The target was the helix-hairpin-helix DNA-binding motif class 1 domain-containing protein from an unclassified Acidobacteriota.

Target sequence: MVNINSASVAELDALPGIGAKTAALIVEYRQKNGPFKKVEELMNVRGIGEKNFLKLKPQLSIGAAKADQAQQPQR

Starting antibody Fv, numbered sequentially along each chain: VH: EVQLVESGGGLVQPGRSLRLSCAASGFTFSEYYMHWARQVPGKGLEWVSGITGLVGLTEYADSVKGRFAMSRDNAKNSLYLEMNSLRTEDTALYYCAKDIDDDDDTNDRYMDVWGQGTTVTVSS VL: DIQMTQSPSSLSASVGDRVTITCRASQSIYDQLSWYQQKPGKAPKLLINSASTLQSGVPPWFSGSGSGTDFTLTISSLQPEDFATYYCQQNFIFSLTFGQGTKVEIK

A model of the two together, with the target as the first chain:
Amino acid sequence: MVNINSASVAELDALPGIGAKTAALIVEYRQKNGPFKKVEELMNVRGIGEKNFLKLKPQLSIGAAKADQAQQPQR
Amino acid sequence: EVQLVESGGGLVQPGRSLRLSCAASGFTFSEYYMHWARQVPGKGLEWVSGITGLVGLTEYADSVKGRFAMSRDNAKNSLYLEMNSLRTEDTALYYCAKDIDDDDDTNDRYMDVWGQGTTVTVSS
Amino acid sequence: DIQMTQSPSSLSASVGDRVTITCRASQSIYDQLSWYQQKPGKAPKLLINSASTLQSGVPPWFSGSGSGTDFTLTISSLQPEDFATYYCQQNFIFSLTFGQGTKVEIK
């Protein structure tokens, strides 16, 4: 299970169909928009369409929301 | 031929609700993302909301978030916009639009087919 | 949100003129920009996607260029049917935004 709210670019890049550019966009998205509230919100990130998301979904988690919020980046 | 036909527009008082519908034909509706956009008379285009084809993930413009709810019924080839707590600034021509992207690898987000729109007027 | 700023807001031009419309994004959107044409009383028409890719049936005197934050729509020789309002739209993130529009009017 890959936690999309805490995974590094390298961990995200290791996901099927996710390259380094898309992995960086995931991290950028959560830094600017706050943590993902559900895994489906990955489809707001450029390079992650609905069919690819459905293949990834079994491997994804958002983790414990309280723990993820404690790791929120500063401004 | 792809066709999108909006309906449900009309005159409503501020604070009231209205439900727009869009009937789609000529394509496999469930495979495509869909959008609502609007145009205030004398102003430009504004994207309102979008919804993915199968999962039904929605996003909204900040101006309508919390007040509007977009949905789809893939069995009926229909798209809906429930507009609550309407304000005078919501007065616009509302368009239904089809996203070109049925390819989940690129996640393209541009509207290749638009309906003719339905007018919503919010006035006392 | 990504803000899209078009320039100019309006312009007057003659048939045959070269017309240039610019669009600036508040952050990099790579090449993820579309251009639309809208005539009065009509729905918008998609002209260009991915900054520079003309849609089928779009006349060859339209072109788009740019990447990152700065984009240009060029009409190399304005025709009578090209008097319209033009919009850019970023399609990089799913909270789409349009520029405010550029009205191209006959001089």
């Amino acid at each position: 299970m890959v936690n999309i709210n805490s995974a590094s670019v390298a961990e995200l890049d290791a996901l099927p169909g996710i390259g380094a550019k898309t992995a960086a966009l995931i991290v950028e998205y959560r830094q600017k928009n706050g943590p993902f509230k559900k895994v489906e919100e990955l489809m707001n990130v450029r390079g992650i369409g609905e069919k690819n998301f459905l293949k990834l979904k079994p491997q994804l988690s958002i983790g414990a929301a309280k723990a993820d919020q404690a790791q929120q980046p500063q401004r | 031929e792809v066709q999108l036909v909006e309906s449900g527009g009309g005159l409503v008082q501020p604070g009231r609700s209205l439900r727009l519908s869009c009937a789609a034909s000529g394509f496999t509706f469930s495979e495509y993302y869909m959008h609502w956009a609007r145009q205030v008379p004398g102003k430009g285009l504004e994207w309102v909301s979008g919804i993915t084809g199968l999962v039904g993930l929605t996003e909204y413009a900040d101006s309508v978030k919390g007040r509007f709810a977009m949905s789809r019924d893939n069995a009926k080839n229909s798209l809906y916009l429930e507009m609550n707590s309407l304000r005078t600034e919501d007065t616009a021509l509302y368009y239904c639009a089809k996203d070109i992207d049925d390819d989940d690898d690129t996640n393209d987000r541009y509207m290749d087919v638009w309906g003719q729109g339905t007018t919503v007027t919010v006035s006392s | 949100d990504i803000q899209m700023t078009q320039s100019p807001s309006s312009l007057s031009a003659s048939v045959g003129d070269r017309v240039t419309i610019t669009c600036r994004a508040s952050q990099s959107i790579y090449d993820q920009l579309s251009w639309y044409q809208q005539k009065p009383g009509k729905a918008p028409k998609l002209l260009i996607n991915s900054a520079s890719t003309l849609q089928s049936g779009v006349p060859p005197w339209f072109s788009g260029s740019g990447s990152g934050t700065d984009f240009t729509l060029t009409i190399s020789s304005l025709q009578p049917e090209d008097f319209a309002t033009y919009y850019c739209q970023q399609n990089f993130i799913f909270s789409l935004t349009f520029g405010q529009g550029t009205k191209v009017e006959i001089k």

All structures and effects below came from prediction rather than measurement, and real binding may differ.

The first candidate, heavy V55E (CDR-H2) with heavy N107D (CDR-H3), rendered the binder less potent in the prediction. No reliable pose emerged. Heavy V55 had rested against target E40, M43, E50, F53 and L54, where a negative charge would probably be unwelcome. Heavy N107 had hydrogen-bonded to the backbone of target M43 and I48, and aspartate lacks its side-chain donor.

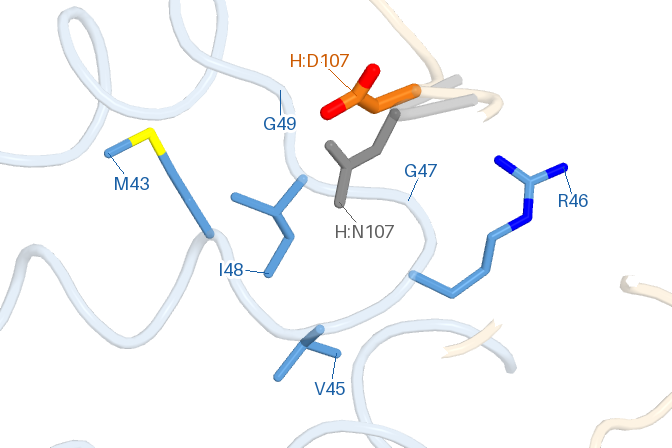
Heavy N107D near target M43, R46 and I48, with the old side chain gray, the new one orange and target residues blue. Only one of the repeated predictions is pictured each time, with dashes for its possible hydrogen bonds; the text goes by what most predictions agree on, which may be fewer bonds.

The heavy L57A (CDR-H2) and light F94L (CDR-L3) changes were predicted to hurt binding. The complex could not be modelled with confidence. Heavy L57 had covered target E40, E41 and M43, and light F94 had lain against target N44, so smaller side chains may have left this patch underfilled.

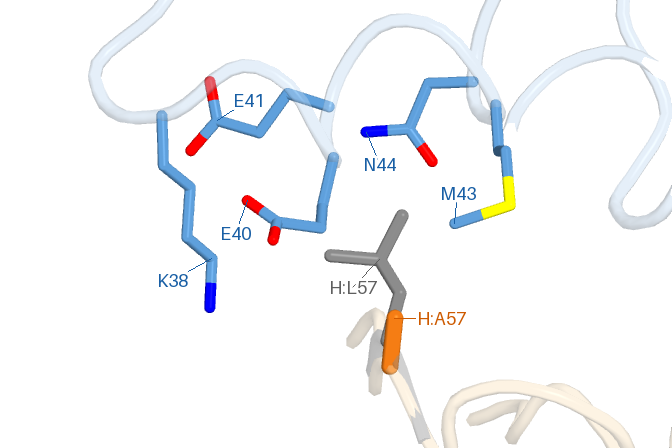
Heavy L57A, laid onto the earlier pose, near target E40, E41 and M43.

With heavy T52A (CDR-H2) and heavy R109V (CDR-H3), predicted binding worsened. The pose was again uncertain. Heavy T52 had hydrogen-bonded to target E50, and heavy R109 to the backbone of target M43. Neither new side chain can make such bonds.

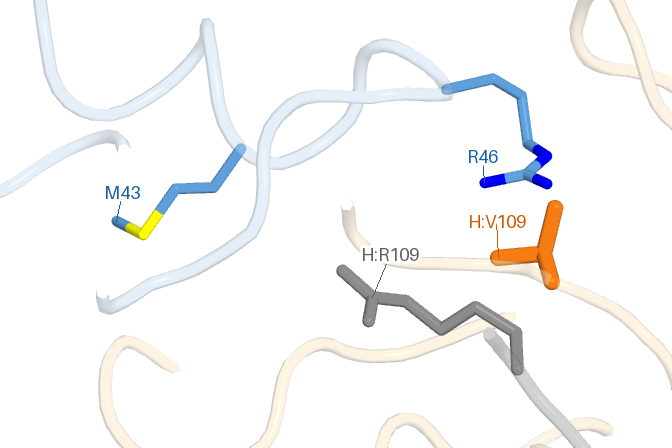
Heavy R109V near target M43 and R46.

Light Y30F (CDR-L1) with light F94Y made the binder less potent in the model. Light Y30 had only grazed target K21 and L25, while light F94 had met target N44. One ring lost a hydroxyl and the other gained one, but without a dependable pose the cause was unclear.

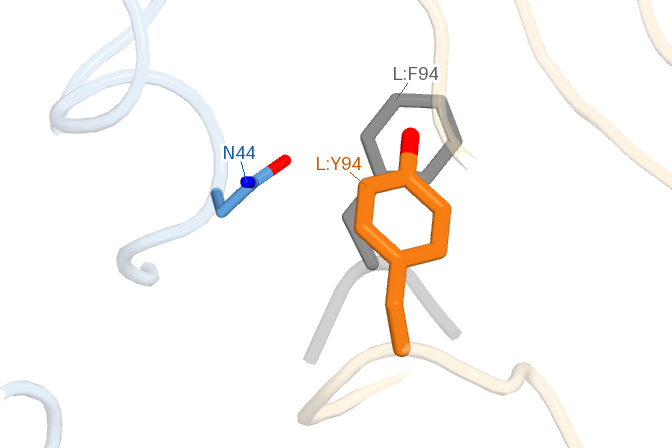
Light F94Y, laid onto the earlier pose, near target N44.

The heavy G53T (CDR-H2) and light N91D (CDR-L3) changes were expected to hurt binding. This candidate also lacked a trustworthy pose. Heavy G53 had bonded to target E50 through its backbone, and a branched side chain may have distorted that turn. Light N91 had scarcely reached target R46.

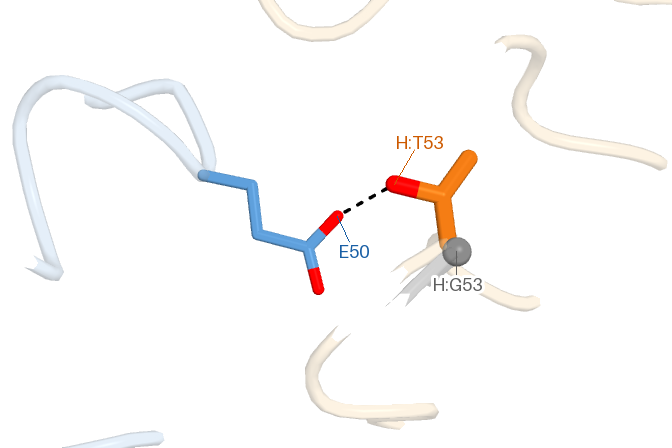
Heavy G53T near target E50.

When heavy L54I and heavy L57F were combined in CDR-H2, predicted binding improved. Heavy I54 kept the leucine's packing and backbone hydrogen bond with target E50. Heavy F57 still covered target E40, E41 and M43 and also reached K38 and N44, suggesting that a broad ring suited this surface. Elsewhere, light Y30 settled against target L25, while heavy V55 left target E40 and light Q27 lost its bond to target K32. This candidate became the parent sequence.

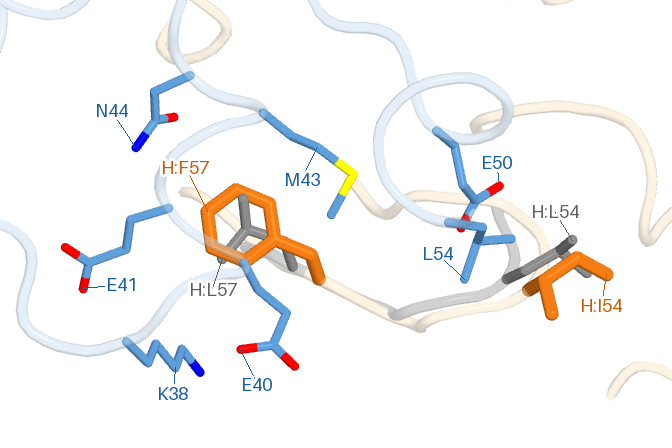
Heavy L57F and L54I near target K38, E40, E41, M43, N44 and E50.

Heavy D105Y with heavy D108T, both in CDR-H3, left the binder about as potent as before in the prediction. Heavy D105 had only brushed target G47, whereas the tyrosine lay against target G17 and N52 and hydrogen-bonded to K55. The threonine gave up heavy D108's salt bridge to target R46. Gain and loss may have cancelled, and the parent sequence was kept.

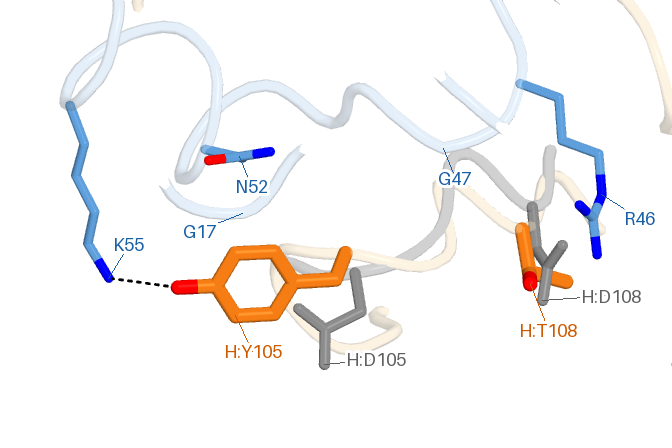
Heavy D105Y and D108T near target G17, R46, N52 and K55.

The heavy Y33Q (CDR-H1) and heavy F57N changes hurt modelled binding badly. No convincing pose remained. Heavy Y33 had lain against target E50 and bonded to its backbone, and heavy F57 had spanned the patch around target M43. Smaller polar amides probably could not replace the rings' surface.

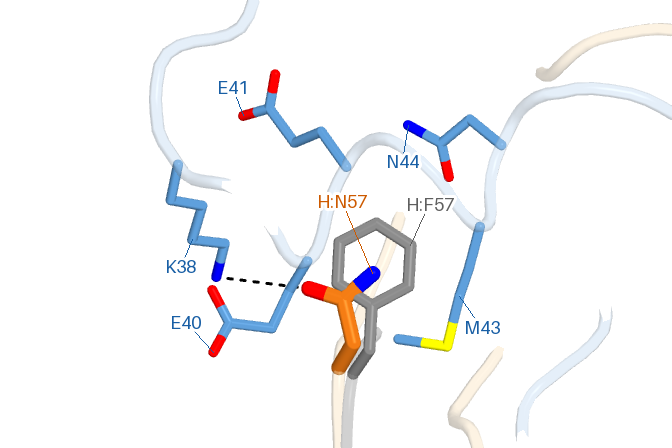
Heavy F57N near target K38, E40, E41, M43 and N44.

With heavy I100V (CDR-H3) and light F92L (CDR-L3), predicted binding improved. Neither residue at heavy 100 made lasting contact with the target. Light F92 had pressed against target L25 and R46, whereas the leucine only skimmed them and N44. The contacts did not explain the gain. Both changes entered the parent sequence.

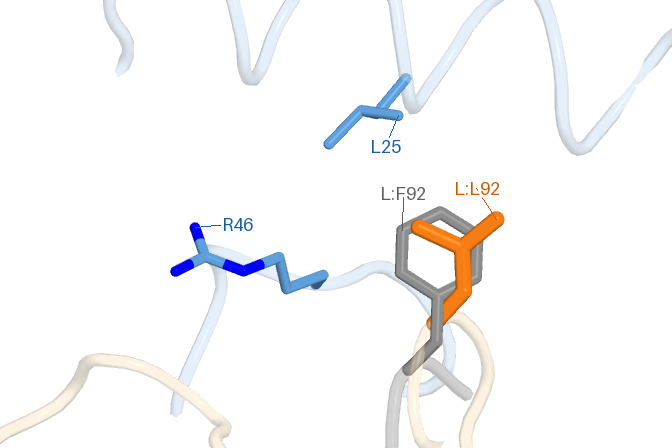
Light F92L near target L25 and R46.

Heavy N107G with light Q32E (CDR-L1) rendered the binder more potent in the model. Light E32 turned a hydrogen bond with target R46 into a salt bridge, adding a second acid alongside heavy D108. Glycine gave up the asparagine's bonds to the backbone of target M43, V45 and I48, but may have let CDR-H3 fit more closely along the target loop. Heavy R109 gained a bond to the backbone of target N44. This became the parent sequence, though neither change was tested alone.

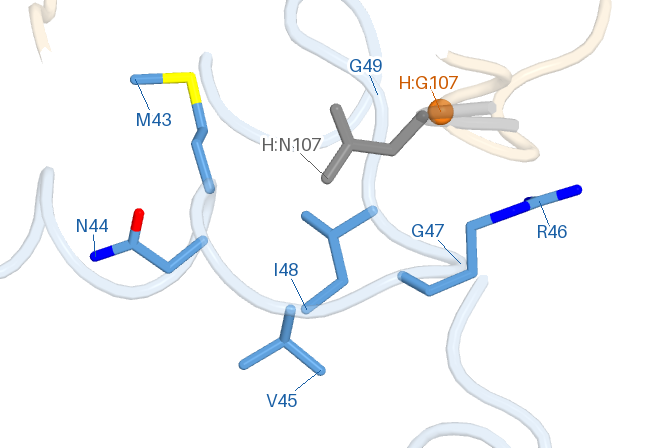
Heavy N107G near target M43 to G49.

The heavy D105N and light L92A changes were predicted to hurt binding severely. In the parent sequence, heavy D105 and light L92 made backbone-to-backbone hydrogen bonds with target G49 and R46, respectively. Both disappeared, as did heavy R109's bond to target N44. The original side chains may have helped position their loops.

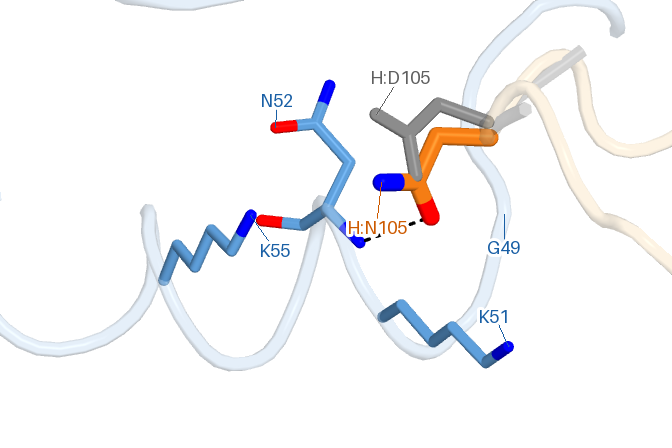
Heavy D105N near target G49, K51, N52 and K55.

For heavy Y33N with light F94L, expected binding worsened. Light L94 preserved the packing and backbone bond with target N44, but heavy N33 hardly reached target E50, making the lost tyrosine the likelier cause. Heavy D105 also lost its bond to target G49, and a few new contacts elsewhere apparently did not compensate.

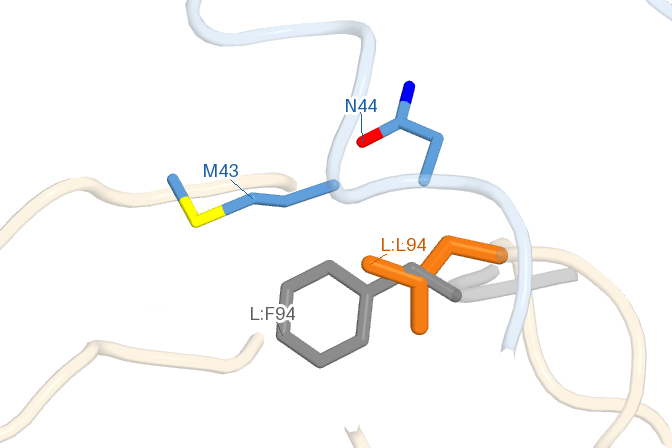
Light F94L near target M43 and N44.

Heavy D105K with light L92I left the binder less potent in the prediction. Light I92 kept the backbone bond to target R46 and added packing there. Heavy K105 lost the bond to target G49, perhaps because a positive charge was unwelcome near target K51. Heavy I54 also stopped leaning on target E50.

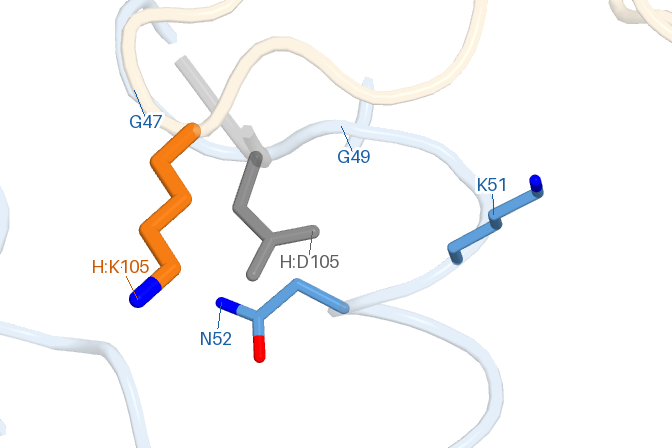
Heavy D105K near target G47, G49, K51 and N52.

The heavy G107L and light E32D changes hurt computed binding sharply. The shorter light D32 retained the salt bridge to target R46. Heavy L107 made only glancing contact, while heavy D105, T106 and R109 lost bonds to the backbone of target G49, G47 and M43, respectively. Added bulk had probably displaced CDR-H3.

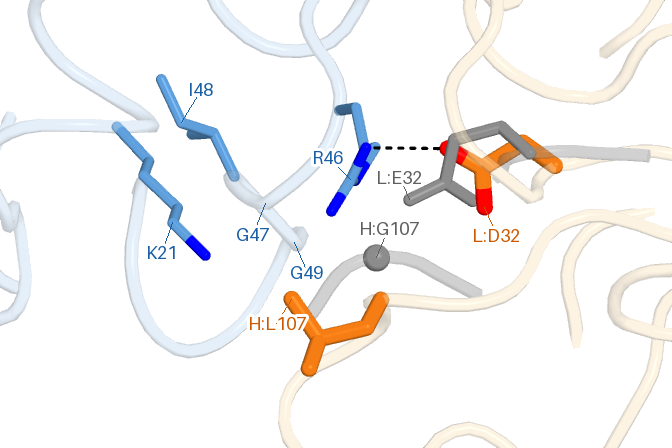
Heavy G107L and light E32D near target R46, G47, I48 and G49.

With heavy Y33D and heavy G107F, predicted binding worsened greatly. Heavy D33 replaced the tyrosine's contacts with a negative charge close to target E50, likely causing repulsion. Heavy F107 lay against target I48 and G49 and made a backbone bond to R46, but heavy T106 lost its bonds to target R46 and G47, and heavy R109 its bond to target N44. The parent sequence was kept.

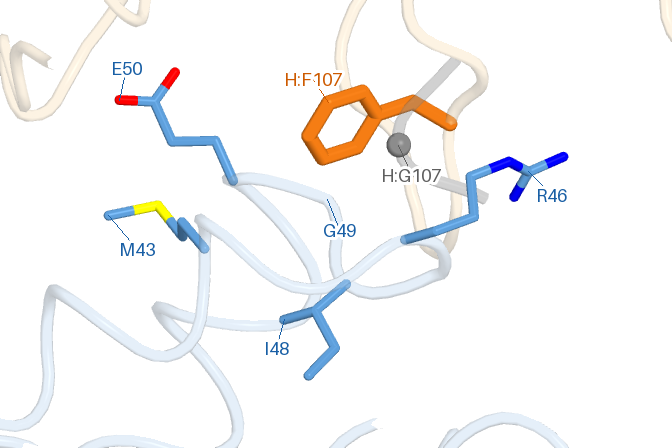
Heavy G107F near target M43, R46, I48, G49 and E50.

The best design carried heavy L54I, L57F, I100V and N107G with light Q32E and F92L. It had a confidently modelled interface and was predicted to bind far better than the start.

Final sequence: VH: EVQLVESGGGLVQPGRSLRLSCAASGFTFSEYYMHWARQVPGKGLEWVSGITGIVGFTEYADSVKGRFAMSRDNAKNSLYLEMNSLRTEDTALYYCAKDVDDDDDTGDRYMDVWGQGTTVTVSS VL: DIQMTQSPSSLSASVGDRVTITCRASQSIYDELSWYQQKPGKAPKLLINSASTLQSGVPPWFSGSGSGTDFTLTISSLQPEDFATYYCQQNLIFSLTFGQGTKVEIK

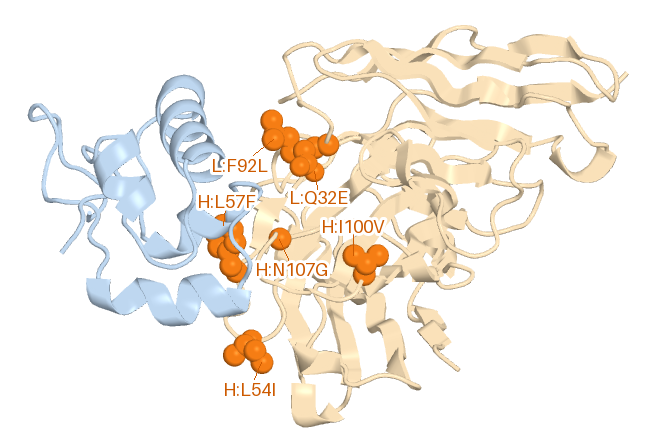
The final complex, with the target pale blue, the binder pale orange and side chains that differ from the start as orange spheres.

Because changes came in pairs, preferences at single positions remained inferences. Around target E50, the predictions favored tyrosine at heavy 33, a hydroxyl at heavy 52 and backbone hydrogen bonds from heavy 53 to 55, with glycine at 53 and aliphatic side chains at 54 and 55. The patch around target M43 and N44 suited aromatic rings at heavy 57 and light 94, with hydrogen bonds from heavy E59 and R109. Target R46 suited acids at light 32 and heavy 108. The target loop from R46 to G49 was held largely backbone to backbone, by heavy D105, heavy T106 and light L92, and fared best with glycine at heavy 107. The predictions argued against acids near target E50, smaller side chains at heavy 33 or 57, bulk at heavy 107, and changes that broke these backbone bonds, even when they added packing.